# Side-chain swaps in an antibody against a Vibrio cupin

The target is a cupin domain-containing protein from Vibrio, and the sequence shown may be one domain of it. The site combines a patch of largely hydrophobic strand residues with polar and charged loops and the end of the chain.

Target sequence: MNLFYEADNHPWEYLGNGLKRKVVSLTKDLMAVHLCFDKGAVGAVYDHTVQEQIGYVVKGSFEVEVDGNKQILNAGDAFMAHRHLEKGAKSLEHDSVLLDLVNPH

The binder is an antibody Fv with a heavy and a light chain, each numbered sequentially.

Starting design: VH: EVQLVESGGGLVQPGGSLRLSCAASGFTIDGYEMHWVRQAPGKGLEWVASIFPGEGSTSYADSVKGRFTISADTSKNTAYLQMNSLRAEDTAVYYCARAKLLFHGTYPTWGIDYWGQGTLVTVSS VL: DIQMTQSPSSLSASVGDRVTITCRASQSDNYYIAWYQQKPGKAPKLLIYSISNLLSGVPSRFSGSRSGTDFTLTISSLQPEDFATYYCQQDYSGLYTFGQGTKVEIK

Predicted structure:
Amino acid sequence: MNLFYEADNHPWEYLGNGLKRKVVSLTKDLMAVHLCFDKGAVGAVYDHTVQEQIGYVVKGSFEVEVDGNKQILNAGDAFMAHRHLEKGAKSLEHDSVLLDLVNPH
Amino acid sequence: EVQLVESGGGLVQPGGSLRLSCAASGFTIDGYEMHWVRQAPGKGLEWVASIFPGEGSTSYADSVKGRFTISADTSKNTAYLQMNSLRAEDTAVYYCARAKLLFHGTYPTWGIDYWGQGTLVTVSS
Amino acid sequence: DIQMTQSPSSLSASVGDRVTITCRASQSDNYYIAWYQQKPGKAPKLLIYSISNLLSGVPSRFSGSRSGTDFTLTISSLQPEDFATYYCQQDYSGLYTFGQGTKVEIK
Repeated sequence: MNLFYEADNHPWEYLGNGLKRKVVSLTKDLMAVHLCFDKGAVGAVYDHTVQEQIGYVVKGSFEVEVDGNKQILNAGDAFMAHRHLEKGAKSLEHDSVLLDLVNPH
Repeated sequence: EVQLVESGGGLVQPGGSLRLSCAASGFTIDGYEMHWVRQAPGKGLEWVASIFPGEGSTSYADSVKGRFTISADTSKNTAYLQMNSLRAEDTAVYYCARAKLLFHGTYPTWGIDYWGQGTLVTVSS
Repeated sequence: DIQMTQSPSSLSASVGDRVTITCRASQSDNYYIAWYQQKPGKAPKLLIYSISNLLSGVPSRFSGSRSGTDFTLTISSLQPEDFATYYCQQDYSGLYTFGQGTKVEIK
């Protein structure tokens, strides 16, 4: 397992609906992912999860909703969602990038 | 093609020890979780232990804690299960399995997507 | 301890029948649930992960669902090759637990 992430060595995985991802780092209990969005693309997942999530805006801007609270986040801003909270993100600019930190267990 | 080949099973007396091996091919184990799951004759599946070889972190079922040790050698692409202080209830077919990172939307989880054919461990006087 | 209570322990059904198998999780706040198929003399095979997601190559007659802490595997139209034992499995913070299994016999 590489201890370092070099972005040019990682191809984008296209998810459809204006989203693509690169896995930045993975341990047993922690995953870090770059999510890249077309303008207006939505990455919301409304199913219950047991995951805690931190989202950090790397580039561009997002309208983020956590537990019914909406806010616009720009590069350098972040959101946190505890387990079982509904959350979603809508890209406001083309090629907006979110660093997403989640636990896969 | 993905393959997992278990070896090292056999007959052992209670209180004895045995070491199982799981040789992997078609993928490198350091990007996956490696698991041991056992099945007693005529019974259901019981999870035993896991390791993420890329980090070395491990987890164990309560029934085997302190007696079994899971390990991995990434240079040999092989996982191991050291079984000590064996008991009659440890008699089972032991499967090696791998878990791959699977996604529901953007949400990841580890899913056991490949299993070996198993190796029989019999603990009997 | 963490438990998955699976029912029924066995059932017999005809080809074409709708078959339903249920698991109840002992942990109400965790929904990492998977379903496996095991044929006699063979290793298990993953069918469904994260409650309802079919693994690639699994026939669409298989589906998974949840109601509270009850999780259900459904085979909408049973086929001869579906004769097998089915297991549910919970992943709770990296600790895995299987249900006791359901043997499906074709009449």

At the start, heavy CDR-H3 lies across target Leu26, Met31, Val102 and Pro104. CDR-H2 meets target Thr27 and Lys28, and both chains contact target His105.

Each variant is compared with the parent sequence, meaning the best design so far. All structures and binding changes here are computed predictions, not experimental observations.

## Heavy Phe103Leu and Thr106Gln

How do these swaps affect the bound state? It is predicted to be destabilised, so the parent sequence stays.

Heavy Phe103 rests against target Arg21 and Met31, and heavy Thr106 against target Leu35. The variant cannot be placed reliably, so its contacts are unknown. Losing a broad aromatic face may hurt, but the swaps are not tested separately.

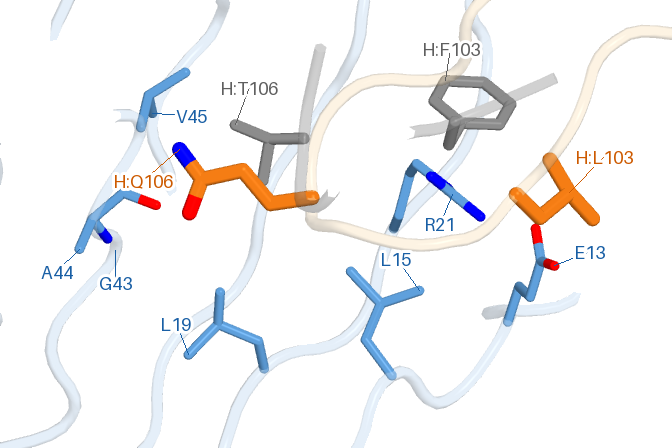
Heavy Phe103Leu and Thr106Gln near target Leu19 and Arg21, with old side chains gray, new ones orange and target residues blue. Throughout, dashed lines are the polar contacts of just the one model drawn; the description keeps to bonds found in a majority of the models.

## Heavy Glu55Asp, Phe103Trp and Tyr107Asp, with light Ser93Tyr

After these swaps, how well does the antibody bind? Better than before, the model predicts, and all four are carried forward.

Heavy Tyr107 lies against target Gln51 and Lys87. Its replacement, Asp107, forms a salt bridge with that lysine, although it sits near the like charge of target Asp100. Light Ser93 only grazes target His105, whereas Tyr93 packs against and hydrogen-bonds to target Arg83.

Heavy Trp103 keeps the contacts with target Arg21 and Met31, and heavy Asp55 those with target Thr27 and the Lys28 backbone. The new polar pairings plausibly help, but the credit belongs to the group.

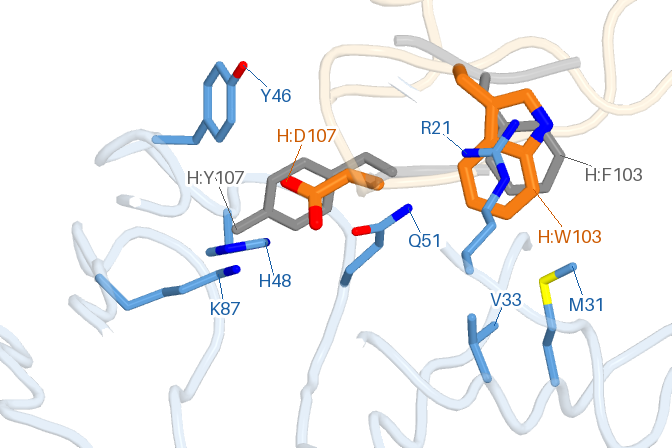
Heavy Tyr107Asp and Phe103Trp with target Arg21, Met31, Gln51 and Lys87.

## Heavy Glu33Asn, Gly54Ala and Gly105Tyr, with light Tyr31Lys

Would this variant be preferred for engaging the target? No, the parent sequence is predicted to bind better and is retained.

Heavy Tyr105 gains packing against target Leu19 and Gly43, while heavy Ala54, like the glycine, hardly reaches target Met1. Heavy Asn33 gives up the glutamate's packing on target Lys28 and its hydrogen bond to His105. Light Lys31 loses the tyrosine's packing on target Val50 and His84.

The heavy Asp107 salt bridge and the bond from light Asp91 to target His105 also disappear. These losses seem to outweigh the new contacts.

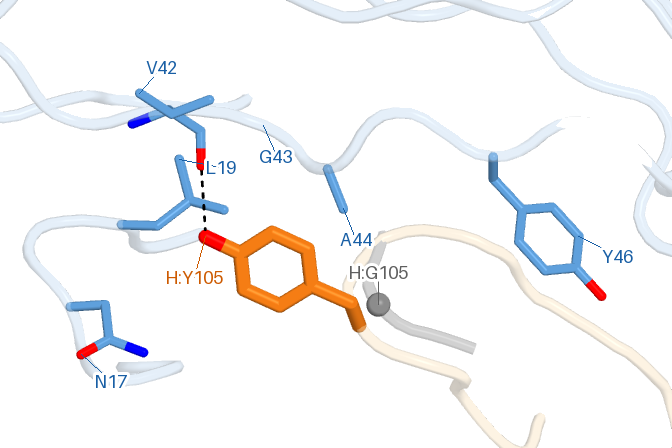
Heavy Gly105Tyr with target Leu19, Val42 and Gly43.

## Heavy Leu101Ile and light Asn30Ser

What does this pair do to the bound state? The model predicts stabilisation, and both swaps join the parent sequence.

Heavy Ile101 keeps the leucine's contacts with target Leu26 and Met31 and adds Pro104. Nearby, heavy Trp110 gains a backbone hydrogen bond with that proline. Light position 30 goes from brushing target Val50 to no lasting contact, and light Tyr93 loses its bond to target Arg83. Isoleucine's different branching may fit the hydrophobic patch better, though neither swap is isolated.

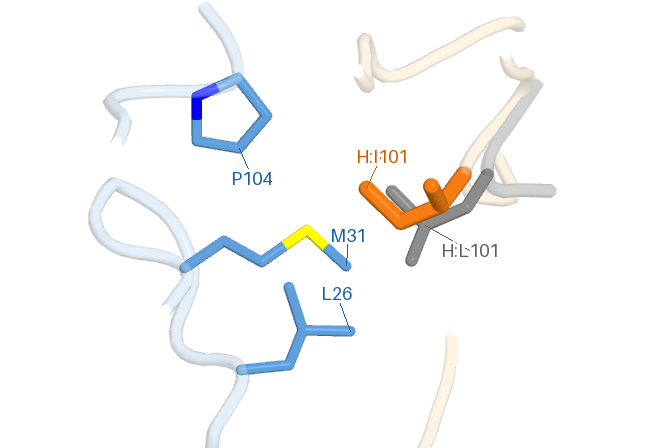
Heavy Leu101Ile with target Leu26, Met31 and Pro104.

## Heavy Thr58Tyr

How well does the antibody bind with this swap? Probably about as well as before, by the prediction, so heavy Thr58 stays.

Both threonine and tyrosine only skim target Lys28. The larger side chain finds no new partner.

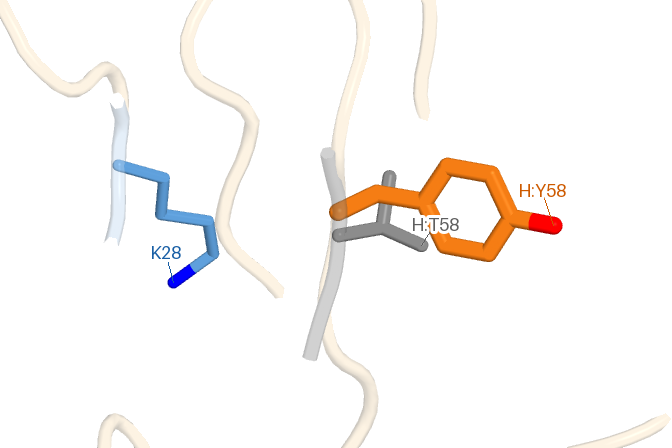
Heavy Thr58Tyr with target Lys28.

## Heavy Gly54Gln and light Asp91Tyr

Is this variant preferable to the parent sequence? No, it is predicted to bind far less well and is dropped.

Heavy Gly54 has little contact with target Met1, but light Asp91 packs against and hydrogen-bonds to target His105. The variant has no dependable pose. Replacing a compact carboxylate with a bulky ring could disrupt the histidine's surroundings, although losing glycine's flexibility may also matter.

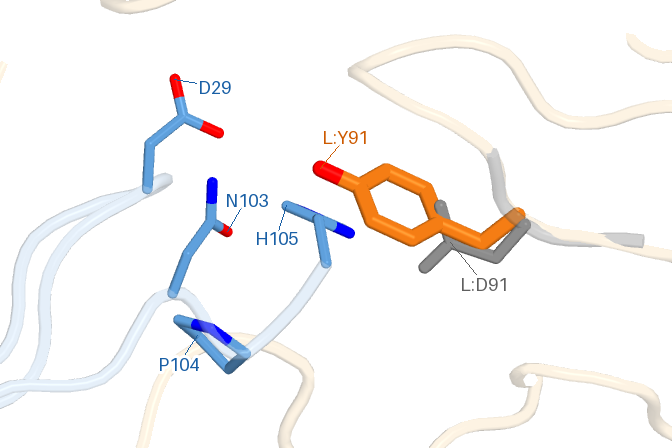
Light Asp91Tyr laid onto the parent's pose, with target Asn103, Pro104 and His105.

## Heavy Ser57Lys

How does the bound state respond to this swap? It is computed to be more stable, and heavy Lys57 is carried forward.

Serine and lysine both pack against target Lys28, and elsewhere heavy Trp103 gains contact with target Val33. The swap is made alone, so it earns the credit, but the contacts do not clearly explain the gain. Attraction to nearby target Asp29 is possible, though no salt bridge appears here.

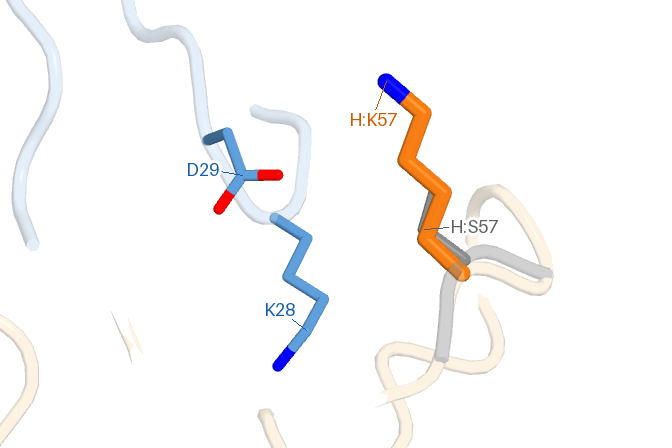
Heavy Ser57Lys with target Lys28 and Asp29.

## Light Tyr31Ser

After this swap, how well does the antibody bind? Predicted binding is about the same, and the parent sequence stands.

Light Tyr31 packs against target His48 and His84 and hydrogen-bonds to the latter. Serine bonds to target Arg83 instead, while some packing on target Thr27 and His105 is lost elsewhere. The new bond may offset the losses, and the ring appears dispensable.

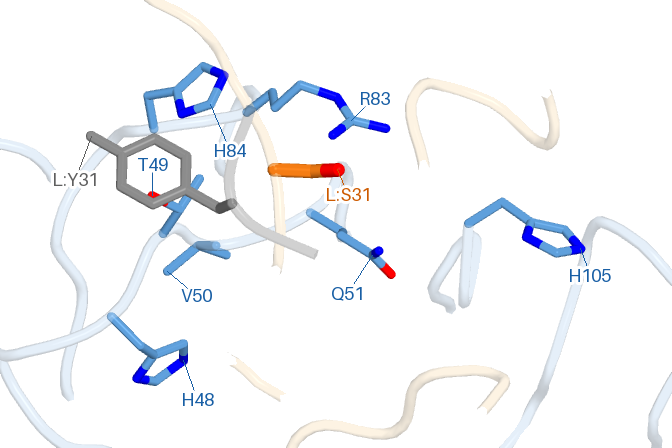
Light Tyr31Ser with target His48, Arg83 and His84.

## Heavy Ile101Leu, Trp103Phe and Asp107Tyr, with light Tyr32Arg

Would this variant engage the target better? No, the model strongly favors the parent sequence, which is kept.

The heavy swaps restore starting residues. Heavy Leu101 loses target Pro104, heavy Phe103 loses target Val33, and heavy Tyr107 trades the salt bridge with target Lys87 for packing.

Light Arg32 exchanges the tyrosine's contacts with target Val50 and Gln51 for hydrogen bonds to the backbone of target Asn103, Pro104 and His105. Meanwhile heavy Thr109 and Trp110 lose their bonds to the Pro104 backbone, suggesting that arginine may compete with them. Even a new salt bridge from heavy Lys57 to target Asp29 does not compensate.

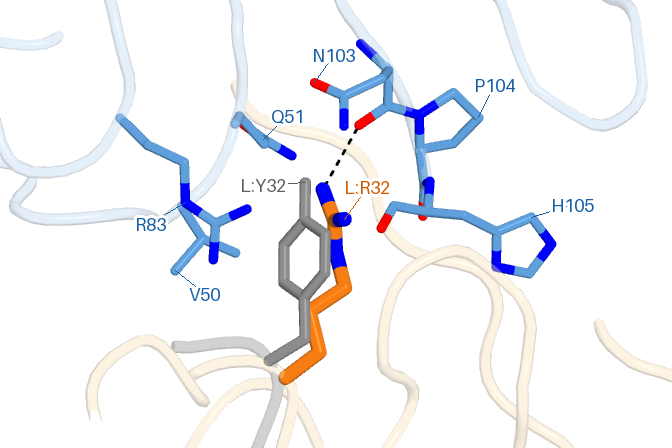
Light Tyr32Arg with target Gln51, Asn103, Pro104 and His105.

## Light Ser50Gly

What is the effect on the bound state? It is predicted to be essentially unaltered, so light Ser50 remains.

Neither residue makes lasting contact with the target. Heavy His104 loses its packing against target His48, apparently at little cost.

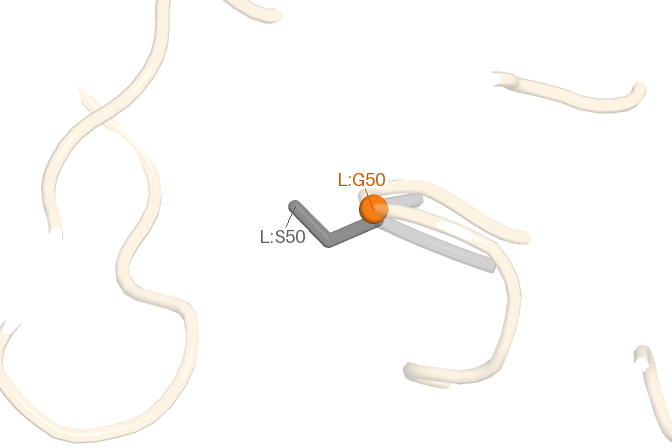
Light Ser50Gly, with no target residue close enough to be drawn.

## Heavy Ser59Ala

How well does this variant bind? It is expected to match the parent sequence and is not adopted.

Heavy Ser59 hydrogen-bonds to target Lys28 in the starting design but only grazes it in the current parent. Alanine does likewise, so the hydroxyl seems to contribute little here.

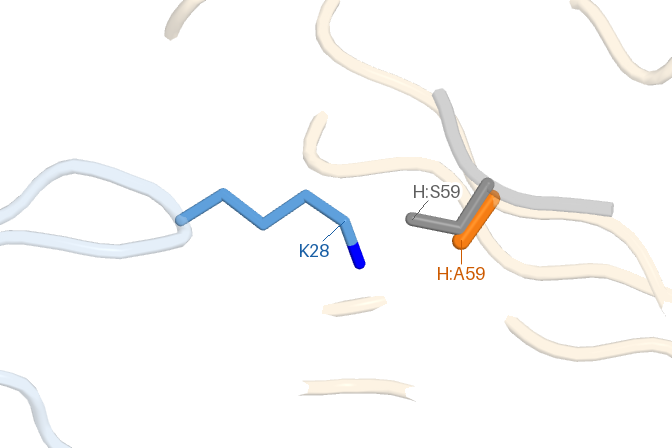
Heavy Ser59Ala with target Lys28.

## Light Asp29Ser and Gly94Gln

Would this pair be preferred over the parent sequence? No, predicted binding is weaker, and both swaps are discarded.

Light Ser29 keeps a backbone hydrogen bond to target His84 and replaces the aspartate's packing with another bond. Light Gly94 scarcely meets target His105, while Gln94 packs against target Lys28 and His105 and bonds to target Asp29.

Next door, light Tyr93 loses its hydrogen bond to target Glu52. Glutamine may disturb the loop, but the contacts alone do not settle the cause.

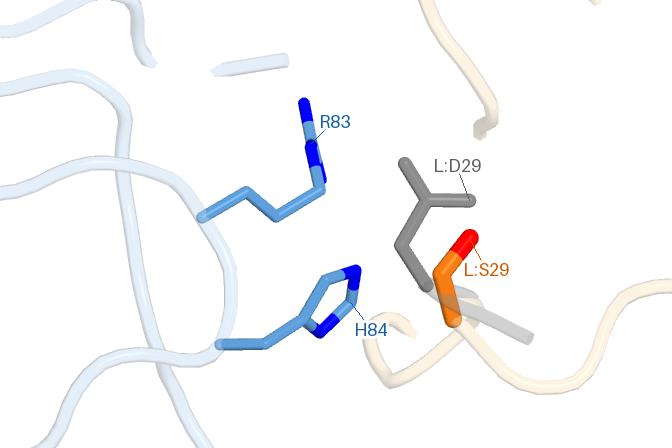
Light Asp29Ser with target Arg83 and His84.

## Light Tyr93Trp and Gly94Gln

How do these neighboring swaps affect the bound state? It is predicted to be greatly destabilised, and the parent sequence stays.

Light Tyr93 hydrogen-bonds to target Glu52 and Arg83 and packs against the arginine. Tryptophan lacks its hydroxyl, and glutamine again replaces the flexible light Gly94. No reliable pose emerges. Both variants carrying Gly94Gln fare worse, which casts suspicion on that swap without isolating it.

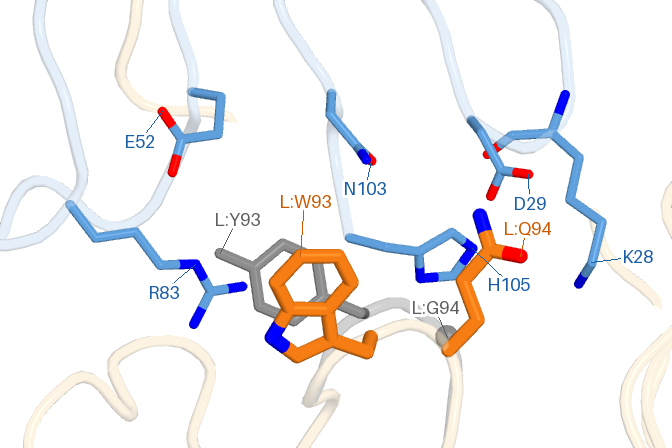
Light Tyr93Trp and Gly94Gln laid onto the parent's pose, with target Glu52, Arg83 and His105.

## Heavy Glu33Trp and Trp103Val

After these swaps, how well does the antibody bind? Far less well, according to the model, so neither is kept.

Heavy Glu33 forms a salt bridge with target Lys28 and a hydrogen bond to His105. Heavy Trp103 covers target Arg21, Met31 and Val33. The variant's placement is uncertain, but tryptophan cannot supply the negative charge, and valine is probably too small to cover the same surface.

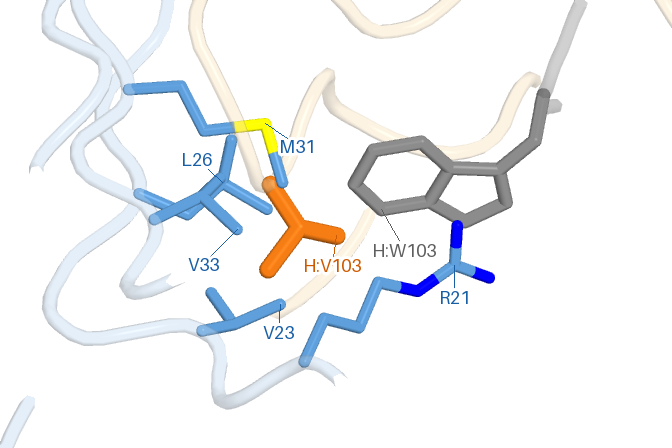
Heavy Trp103Val laid onto the parent's pose, with target Arg21, Met31 and Val33.

## Light Tyr31Met and Asp91Asn

Does this variant have the advantage in engaging the target? No, the parent sequence is predicted to bind far better and is retained.

Light Tyr31 contacts target His48 and His84, and light Asp91 holds target His105. The variant yields no trustworthy pose. Since serine is tolerated at light position 31, Asp91Asn is the likelier cause. Asparagine is similar in size but neutral, hinting that the charge matters.

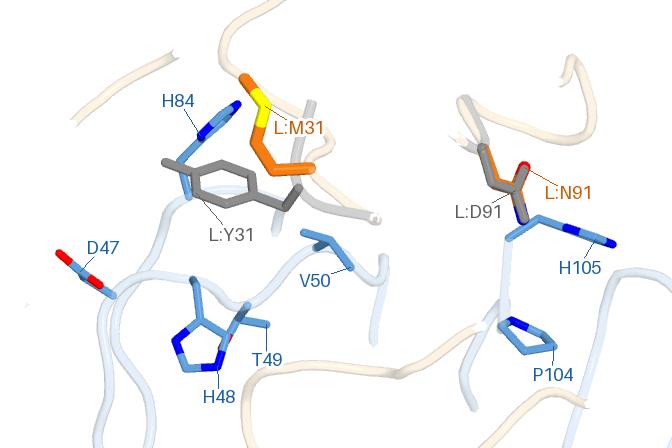
Light Tyr31Met and Asp91Asn laid onto the parent's pose, with target His48, His84 and His105.

## Heavy Phe52Tyr and Pro108Trp

What happens to the bound state with this pair? The model predicts a large loss of stability, and the parent sequence is unchanged.

Heavy Tyr52 keeps the packing against target Leu26, Thr27 and Lys28. Heavy Trp108 retains target Met31 and Val102 and reaches Pro104, but loses the proline's backbone hydrogen bond to target Gln51.

Despite new polar contacts elsewhere, heavy Ile101, Trp103 and His104 lose packing on target Pro104, Val33 and His48, respectively. A bulky ring in place of rigid proline may push CDR-H3 out of shape.

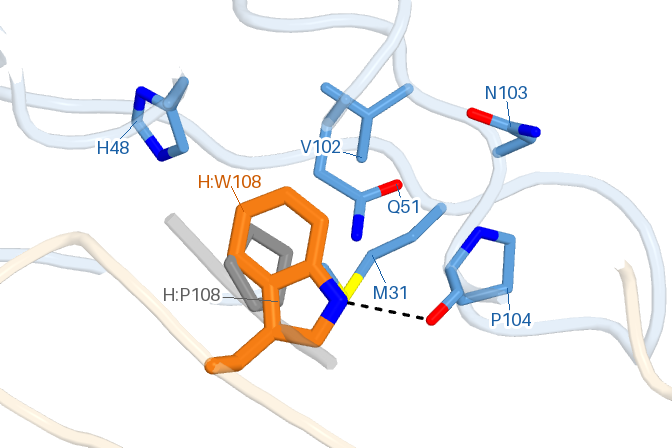
Heavy Pro108Trp with target Met31, Gln51, Val102 and Pro104.

## Light Tyr32Ala and Asn53Thr

How well does the antibody bind after these swaps? Better than before, the prediction says, and both enter the parent sequence.

Light Tyr32 packs against target Val50, Gln51 and His105 and hydrogen-bonds to Gln51. Alanine merely brushes target Val50 and Arg83. Neither residue at light position 53 has steady contact, and some packing elsewhere disappears too.

The contacts do not explain the gain. Relief of crowding is one possibility, consistent with the poor result of the variant carrying the long light Arg32.

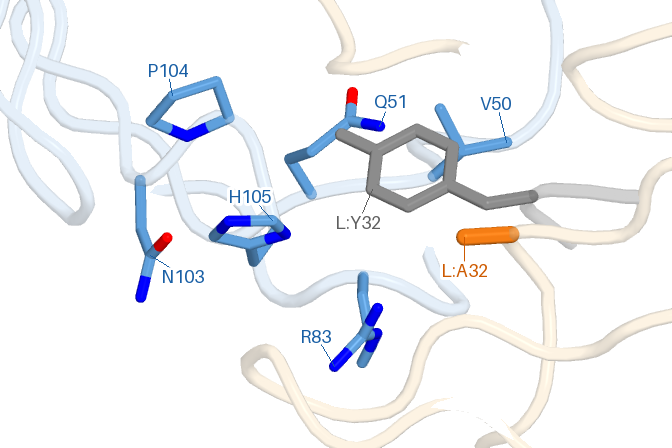
Light Tyr32Ala with target Val50, Gln51, Arg83 and His105.

## Heavy Phe52Val, Gly54Ile, Lys57Arg and Thr58Leu

Would this variant be preferred for engaging the target? No, its predicted binding is far weaker, and the parent sequence is kept.

In the parent, heavy Phe52 lies across target Leu26, Thr27 and Lys28, and heavy Lys57 against that lysine. Heavy Gly54 and Thr58 make only glancing contact. The variant cannot be positioned with confidence. Losing the aromatic ring or stiffening the loop at the glycine could be responsible.

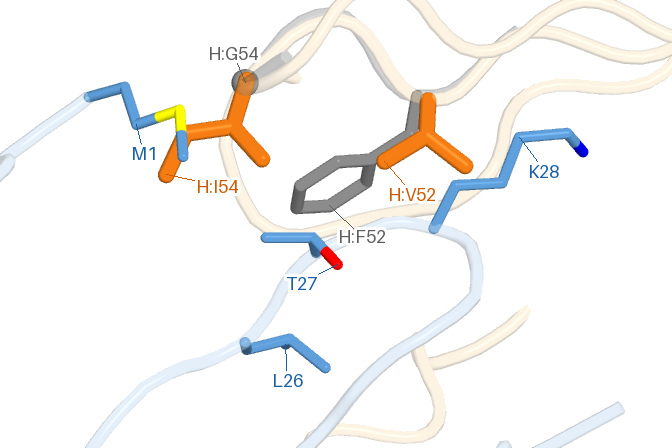
Heavy Phe52Val and Gly54Ile laid onto the parent's pose, with target Met1, Leu26, Thr27 and Lys28.

## The resulting design

The best design carries heavy Glu55Asp, Ser57Lys, Leu101Ile, Phe103Trp and Tyr107Asp, with light Asn30Ser, Tyr32Ala, Asn53Thr and Ser93Tyr. It is predicted to bind far better than the starting design, with a confidently modelled interface.

Final design: VH: EVQLVESGGGLVQPGGSLRLSCAASGFTIDGYEMHWVRQAPGKGLEWVASIFPGDGKTSYADSVKGRFTISADTSKNTAYLQMNSLRAEDTAVYYCARAKILWHGTDPTWGIDYWGQGTLVTVSS VL: DIQMTQSPSSLSASVGDRVTITCRASQSDSYAIAWYQQKPGKAPKLLIYSISTLLSGVPSRFSGSRSGTDFTLTISSLQPEDFATYYCQQDYYGLYTFGQGTKVEIK

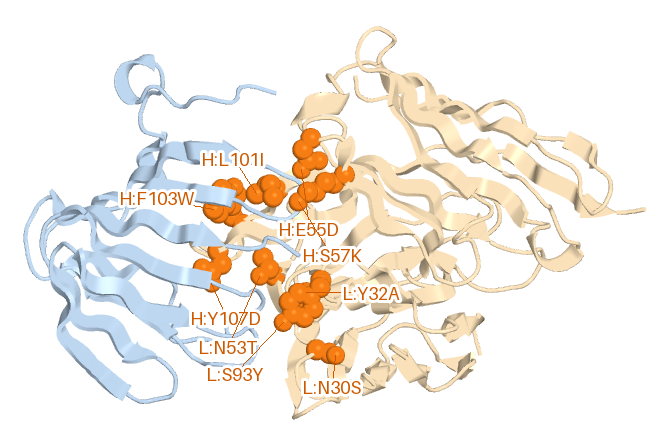
The whole final complex, with the target pale blue, the binder pale orange and side chains that differ from the start as orange spheres.

## What this target wants from a binder

The predictions favor a closely fitted hydrophobic CDR-H3. Heavy Ile101, Pro108 and Trp110 cover target Leu26, Met31, Val102 and Pro104, while the broad ring of heavy Trp103 spans target Arg21, Val23, Met31 and Val33. Heavy Phe52 adds an aromatic face against target Leu26, Thr27 and Lys28.

Around this core they favor acidic side chains: heavy Glu33 for target Lys28 and His105, heavy Asp107 for target Lys87, and light Asp91 for target His105. Light Tyr93 offers a ring and a hydroxyl to target Glu52 and Arg83. Lysine is favored over serine at heavy position 57, and a small residue appears to suit light position 32. The swaps made singly at heavy 58 and 59 and light 31 and 50 change little.

The predictions argue against removing those acidic groups, shrinking heavy Trp103 or Phe52, putting bulk at heavy Pro108, and replacing heavy Gly54 or light Gly94. Each of these warnings rests on combined swaps, so it remains an inference. Added contacts do not guarantee better predicted binding, especially when they come at the expense of existing ones.